Side-chain swaps in a minibinder against 6-phosphofructokinase

A lone tryptophan sits in a loop of this site on 6-phosphofructokinase from Bacteroidota, near a helix bearing alanines, arginines and a tyrosine. The binder is an 89-residue minibinder. Every structure here is modelled, and every effect on binding is a computed judgement of the interface, not a measurement.

Target sequence: MSNIKKIAVLTSGGDAPGMNAGIRAVVRAGIYNNLEVFGVRRGYDGLVNGEIIPMDAKSVANIIQRGGTILKTARSEAFKTIEGRKQAYENLRSHGIDAMVVIGGDGTFTGASKFIEEFDFPIIGLPGTIDNDWPAQTSLLAMIQPLIQLSKP

Starting binder: EIELPELELTEEETADEIIQLAAENRFTYPVENPDGSTEEYELFNEDLILEYYIVKAFLTVENFIELVREDIEDFREFIEEEREERRRQ

The predicted pose of the binder on its target:
């Protein structure tokens, strides 16, 4: 867990309220903690196909007033295979990305669990369909804090 | 000229108190479209409040206050741009 400097964020599943808020929270929290943040377009399908873009404060400016998810989502049959997950891992590592945050539901978290086991790659899941449950669930601190603590000098 | 609420944000408050203050000061700014319809934009909408609950765990109160002030200024610029764009129609 030491030396995490670059993280990626993706959304998976259908459009849900709060996905842009989640993306923006990850980007802004990452920047405030001196991490480079990358967005993955079209969820796991984009991850397999290398749709990884750098994000900064301007990338998420004023997206709260817009609906949907600025990263989009797509199902990935390729990610269900070890070959697809291996390609996704290589794409992350080619950008030097050390960890990932995935926003979605049970299917998204199942895919992440396989990936973690296969590649020893840290992934933290955030629920994508939390009506008013974000404050009531687990502190985001407990979910992301290990990544942020180890990245600080 | 766009006038936004002046919130007293101090480091003597917790992040939760600051979020509650923002949520209590939801100000709606109408922008009229060329066809006569109106769109309303809210500074501290539900999505921004959700973001604040997430980010407060990773920032000092001082940095969180900075972030909220940036959002107020960004909203002013957003409304100014939306109104100017409609005038060009």
């Amino acid at each position: 867990m030491s030396n995490i400097k670059k993280i990626a964020v993706l959304t998976s599943g259908g459009d849900a309220p709060g996905m842009n808020a989640g993306i923006r929270a990850v980007v802004r929290a990452g920047i405030y903690n001196n991490l480079e943040v990358f967005g993955v377009r079209r969820g796991y399908d984009g991850l397999v196909n290398g749709e990884i873009i750098p994000m900064d404060a301007k990338s998420v400016a004023n997206i709260i007033q817009r609906g949907g998810t600025i990263l989009k989502t797509a199902r990935s049959e390729a990610f269900k295979t070890i070959e697809g997950r291996k390609q996704a891992y290589e794409n992350l590592r080619s950008h030097g990305i050390d960890a990932m945050v995935v926003i979605g539901g049970d299917g998204t978290f199942t895919g992440a669990s396989k990936f973690i086991e296969e590649f020893d790659f840290p992934i933290i899941g955030l629920p994508g369909t939390i009506d008013n449950d974000w404050p009531a669930q687990t502190s985001l601190l407990a979910m992301i804090q290990p990544l942020i603590q180890l990245s600080k000098p | 000229e766009i006038e936004l609420p002046e919130l007293e944000l101090t480091e003597e408050e917790t992040a939760d108190e600051i979020i509650q203050l923002a949520a209590e000061n939801r100000f709606t700014y109408p922008v009229e479209n060329p066809d006569g319809s109106t769109e309303e934009y809210e500074l501290f909408n539900e999505d921004l409040i959700l973001e604040y609950y997430i980010v407060k765990a990773f920032l000092t109160v001082e940095n969180f206050i900075e972030l909220v002030r940036e959002d107020i200024e960004d909203f002013r610029e957003f409304i100014e741009e939306e109104r100017e764009e409609r005038r060009r129609q």

The binder works mainly through its second and third helices. Its E51 and D71 form salt bridges with target R24 and R28, while its I54 and V55 cover target A25. At one end of the site, binder F58 lies against target A29, I144 and I148; at the other, binder L48 meets target I64. Each round starts from the incumbent, the best design so far.

Round 1 combines E42L and L67Q, and comes out behind in the prediction. In the incumbent, E42 on the second strand makes a backbone hydrogen bond to target Q65, and L67 on the third helix rests against target R28. Glutamine may cover the arginine's aliphatic stem less well than leucine, but the variant has no reliable pose and the swaps cannot be judged separately.

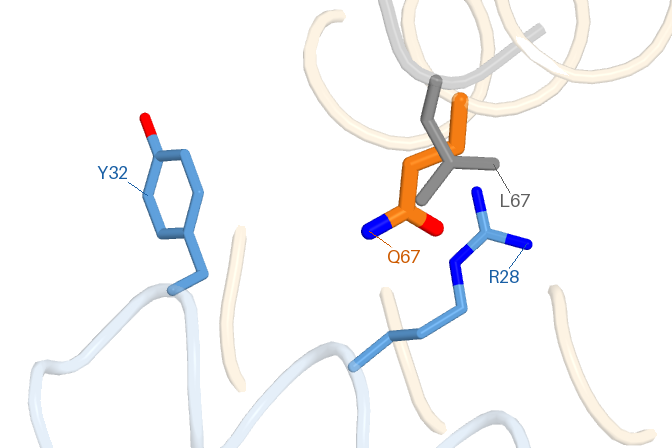
L67Q beside target R28 and Y32, with the old side chain gray, the new one orange and target residues blue. Only one of the repeated predictions is pictured each time, with dashes for its possible hydrogen bonds; the discussion ignores those that don't recur across predictions.

In round 2, A57F and F58Q give a far poorer predicted binder. These positions close the second helix, where A57 touches target L141 and F58 meets the hydrophobic patch around target A29. The variant cannot be placed with confidence. Crowding from the new ring at 57 is one possibility, and a poor fit for glutamine at 58 is another.

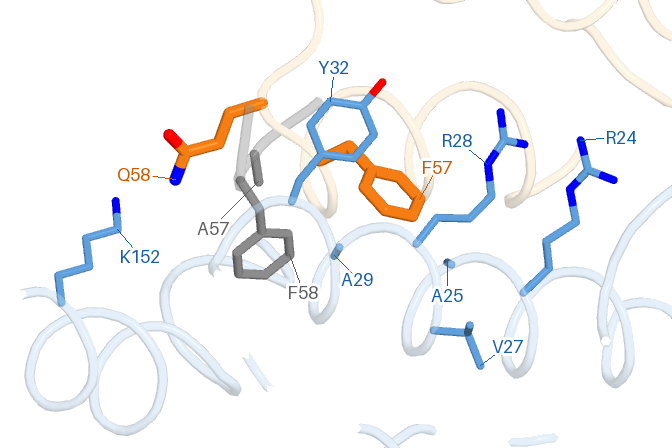
A57F and F58Q laid onto the incumbent's pose, near target A25, R28, A29 and Y32.

Round 3 makes the single swap D71A, and predicted affinity decreases sharply. From the third helix, D71 pairs with target R24 and R28. Alanine has neither the charge nor the reach for this, and no dependable binding mode emerges. The likely inference is that these neighbouring arginines need a carboxylate here.

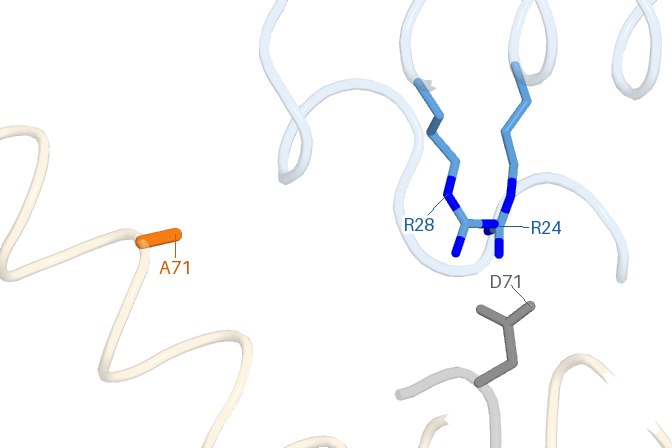
D71A superimposed on the incumbent's pose, with target R24 and R28.

With F58D in round 4, predicted affinity increases. The aspartate gives up the ring's contacts with target I144 and I148, but keeps the contact with A29 and the backbone hydrogen bond to N33. It now hydrogen bonds to target S139 and to the backbone of L140 and L141. Those leucines begin a helix, where free backbone NH groups suit a carboxylate, which plausibly explains the gain. Binder V55 and L59 also reach target A29, and binder A57 meets S139. This design becomes the incumbent.

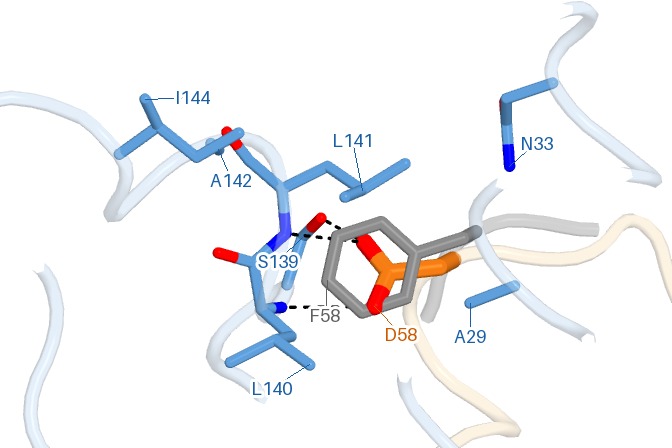
F58D among target A29, N33, S139, L140 and L141.

Round 5 pairs E51Q with Y53A and is predicted to be severely damaging. Both sit on the second helix, where E51 bridges to target R24 and R28 and Y53 only grazes target W134. The swaps remove a charge and an aromatic ring, but without a trustworthy model of the new complex, the contacts do not settle the cause.

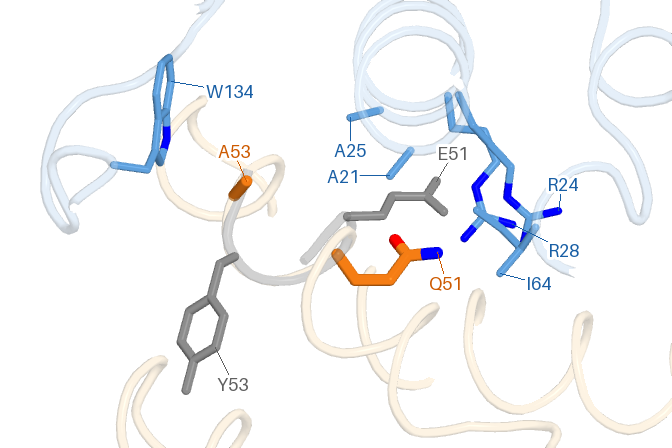
E51Q and Y53A laid onto the incumbent's pose, near target R24, R28 and W134.

Round 6, L48F with E51Q, comes out ahead in the prediction. On the second helix, F48 retains the leucine's contact with target I64 and offers a broader hydrophobic face. Q51 trades salt bridges for hydrogen bonds to R24 and R28, and lies against target A25 and I64. Binder E70 gains a salt bridge to R28, perhaps making up for the missing charge, while binder L50 gains contact with W134 and V55 leaves A29. Neither swap earns the credit alone, though position 51 evidently can do without a charge in this setting. Both carry forward.

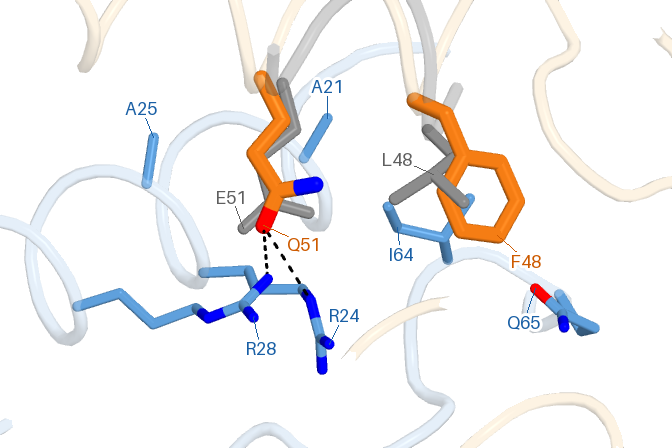
L48F and E51Q with target R24, A25, R28, I64 and Q65.

N63G and D74Y follow in round 7, and the result is a much poorer predicted binder. In the incumbent's third helix, N63 leans on target Y32, and D74 has a salt bridge to R24 and a backbone hydrogen bond to target N62. The variant's placement is uncertain. Glycine may loosen the helix, and tyrosine puts a bulky neutral ring where an acid meets the arginine.

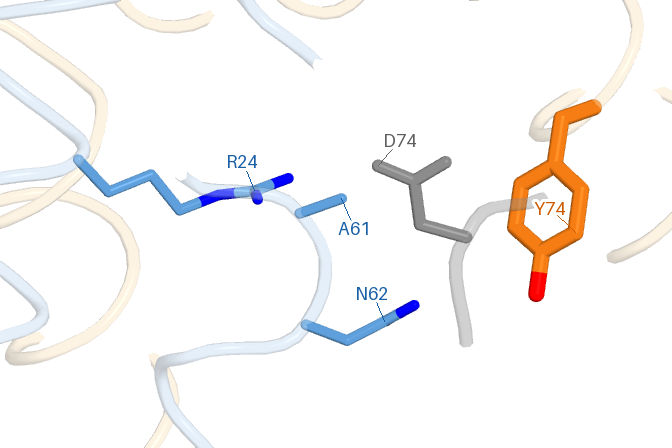
D74Y overlaid on the incumbent's pose, beside target R24, A61 and N62.

Round 8 brings F48M and Q51W, which fall far behind in the prediction. M48 still touches target I64. W51 abandons the arginines, hydrogen bonds to the backbone of target G18 and settles among target A21, G22, A25, L126 and I130. The pose shifts, and despite some new contacts elsewhere, binder L50 loses W134, I54 loses A25 and F78 loses N62. The indole seems to find room at the expense of the surrounding interface, although the methionine may contribute.

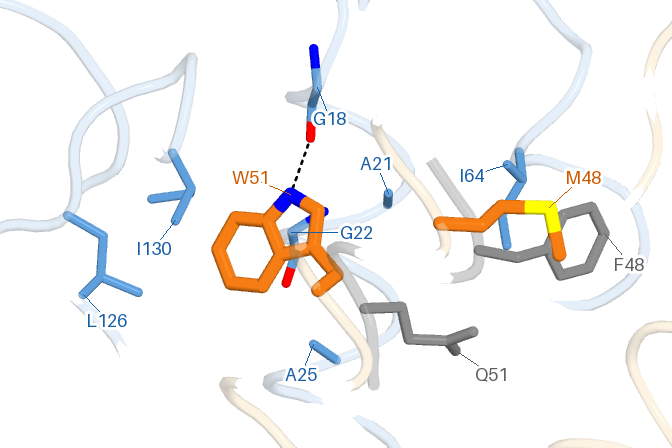
F48M and Q51W with target G18, A21, G22, A25, I64, L126 and I130.

For Q51D with D74E, in round 9, predicted affinity decreases steeply. Aspartate is shorter than glutamine and may not reproduce Q51's hydrogen bonds to the arginines or its packing on A25 and I64. Glutamate at 74 preserves the charge facing R24 but lengthens its reach. No convincing pose results, which suggests that acid near the arginines is not enough without suitable geometry.

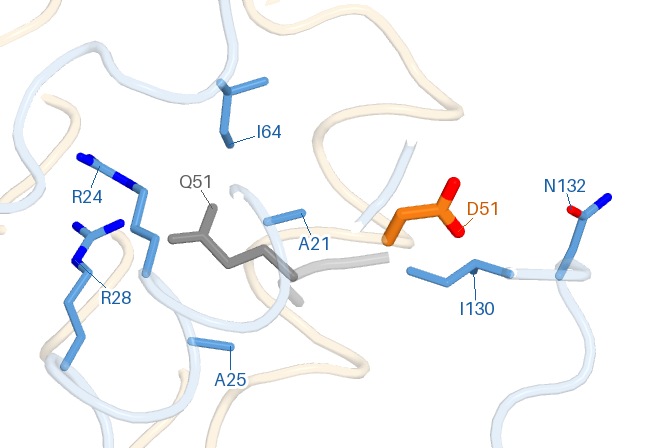
Q51D laid onto the incumbent's pose, near target R24, A25, R28 and I64.

Round 10 introduces F75I and F78P, a pair predicted to be highly damaging. Along the third helix, F78 sits against target N62 and Q65, which F75 only brushes. Proline removes that aromatic surface and lacks the backbone NH that a helix uses, making it the likelier culprit. It is not tested alone, however, and the new contacts are unresolved.

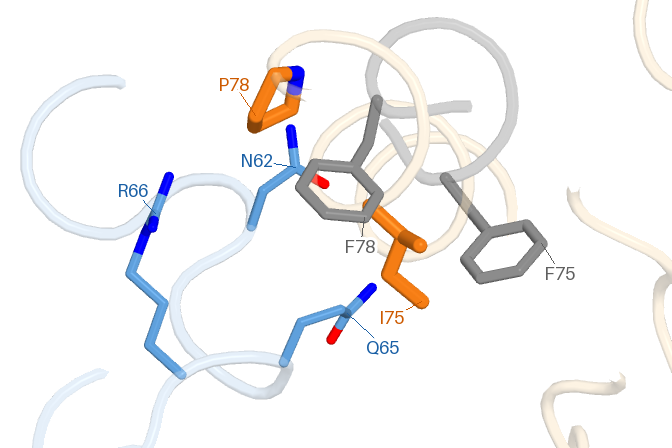
F75I and F78P superimposed on the incumbent's pose, with target N62, Q65 and R66.

In round 11, V55I and D71I come out well behind in the prediction. V55 on the second helix fits against target A25, where an extra carbon may not be welcome. Isoleucine at 71 cannot form the salt bridges to R24 and R28. As with D71A, the binder finds no clear position, so losing the carboxylate could be explanation enough.

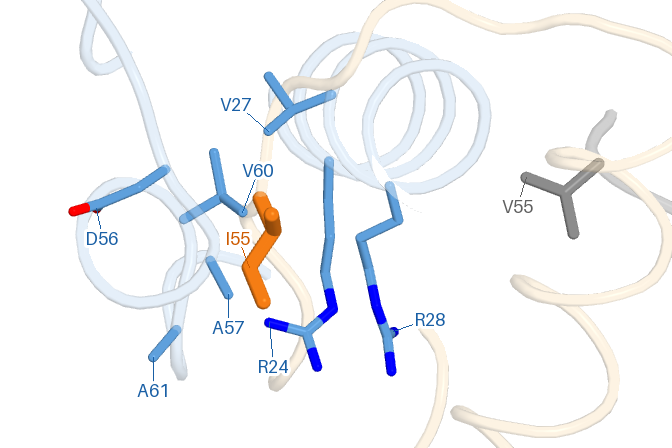
V55I overlaid on the incumbent's pose, near target R24, V27 and R28.

Round 12 tries I54W with D74L and yields a far weaker predicted binder. I54, on the second helix, contacts target A25 and W134 in a space that may be too tight for tryptophan. Leucine at 74 removes the charge that pairs with R24. Either could matter, and the modelled complex is too uncertain to distinguish them.

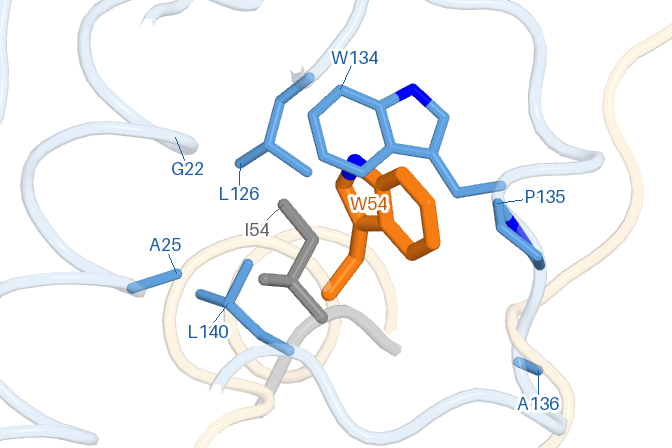
I54W laid onto the incumbent's pose, among target A25, L126, W134 and L140.

D47A and Y53A, in round 13, are predicted to be advantageous. Both are peripheral positions on the second helix. D47 skims target P17, G18, A21 and I64, and A47 is similarly light, now brushing target I130 too. Y53 has no steady partner, and A53 just reaches W134. Binder E46 gains packing on I130 as L50 loses W134. These contacts explain little; alanine may favor the helix, or spare an acid from a nonpolar patch. Both swaps join the incumbent. It now holds the E51Q and Y53A pair that fares badly in round 5, so that pair's effect appears to depend on positions 47 and 48.

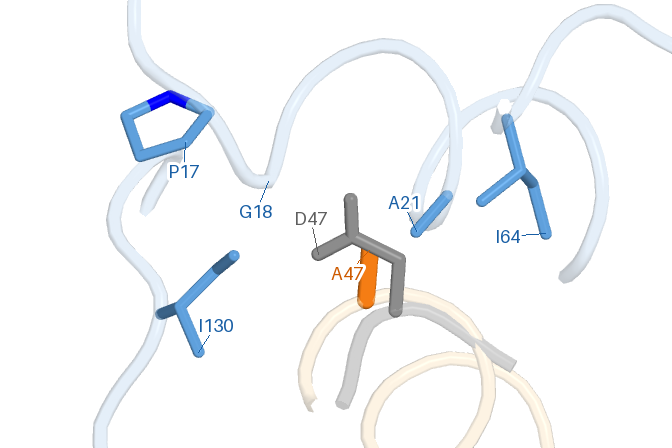
D47A with target P17, G18, A21, I64 and I130.

Round 14 applies F48G and F75S, and predicted affinity drops a long way. In the incumbent, F48 covers target I64 and Q65, and F75 also rests on Q65. Glycine and serine strip both rings from this target loop and may weaken their own helices. The variant lacks a credible pose, consistent with lost packing, though neither swap is isolated.

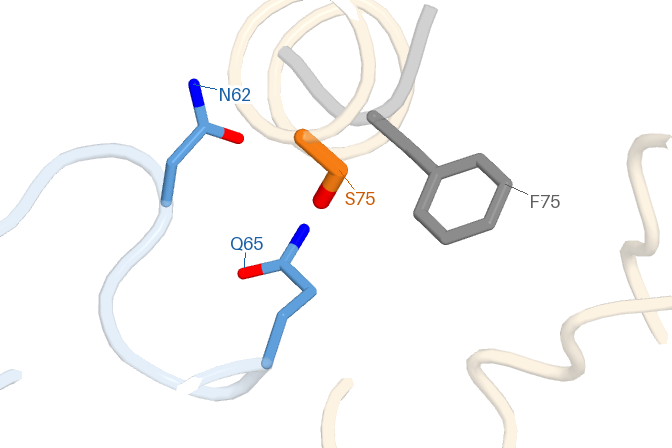
F75S superimposed on the incumbent's pose, beside target N62 and Q65.

Round 15 combines I54Q and N63D, and is predicted to be strongly damaging. Where I54 presses on A25 and W134, Q54 makes only glancing contact with target residues including A21, A25, L126 and L140. A polar amide probably suits this nonpolar surface poorly. D63 stays against target Y32, but binder E66 loses its hydrogen bond and packing there, perhaps because the new acid repels it.

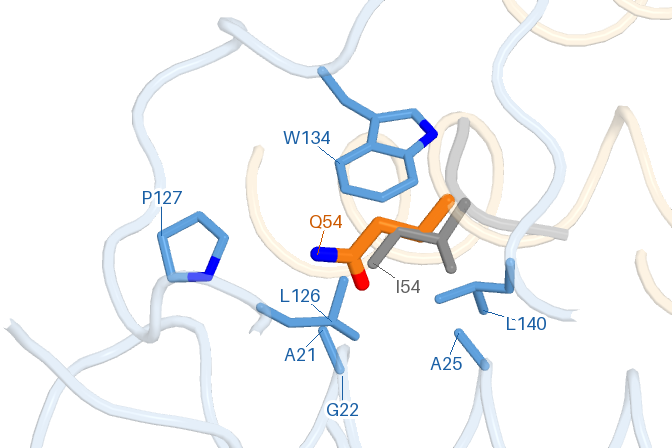
I54Q with target A21, G22, A25, L126, W134 and L140.

The best design overall is the incumbent from round 13, carrying D47A, L48F, E51Q, Y53A and F58D. It is a far better predicted binder than the start, and its interface is modelled with confidence.

Final binder: EIELPELELTEEETADEIIQLAAENRFTYPVENPDGSTEEYELFNEAFILQYAIVKADLTVENFIELVREDIEDFREFIEEEREERRRQ

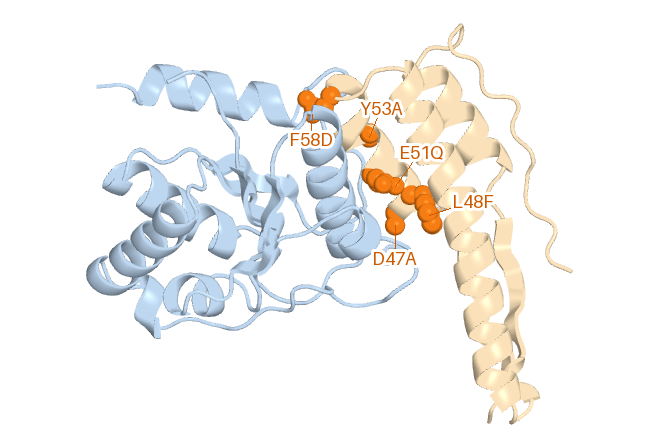
The final complex, with the target pale blue, the binder pale orange and side chains that differ from the start as orange spheres.

The predictions favor carefully placed acids. The clearest evidence, from single swaps, is for aspartate at binder position 58, facing target S139 and the backbone of L140 and L141, and at 71, facing the target arginines. Binder E70 adds salt bridges to R24 and R28. Position 51 accepts glutamine in a suitable background, and every variant that replaces D74 falls behind, although always alongside another swap.

Around these polar contacts, the predictions favor fitted packing: medium aliphatic side chains at binder 54 and 55 over target A25, phenylalanines at 48, 75 and 78 along the target loop from N62 to Q65, and binder L59, N63 and E66 around target Y32. Alanine serves at the peripheral positions 47 and 53. Above all, the predictions argue against removing the acid at 71. More tentatively, since the evidence comes from paired swaps, they disfavor large rings at 51, 54 or 57, aspartate at 51, a polar residue at 54, and glycine or proline within the binding helices.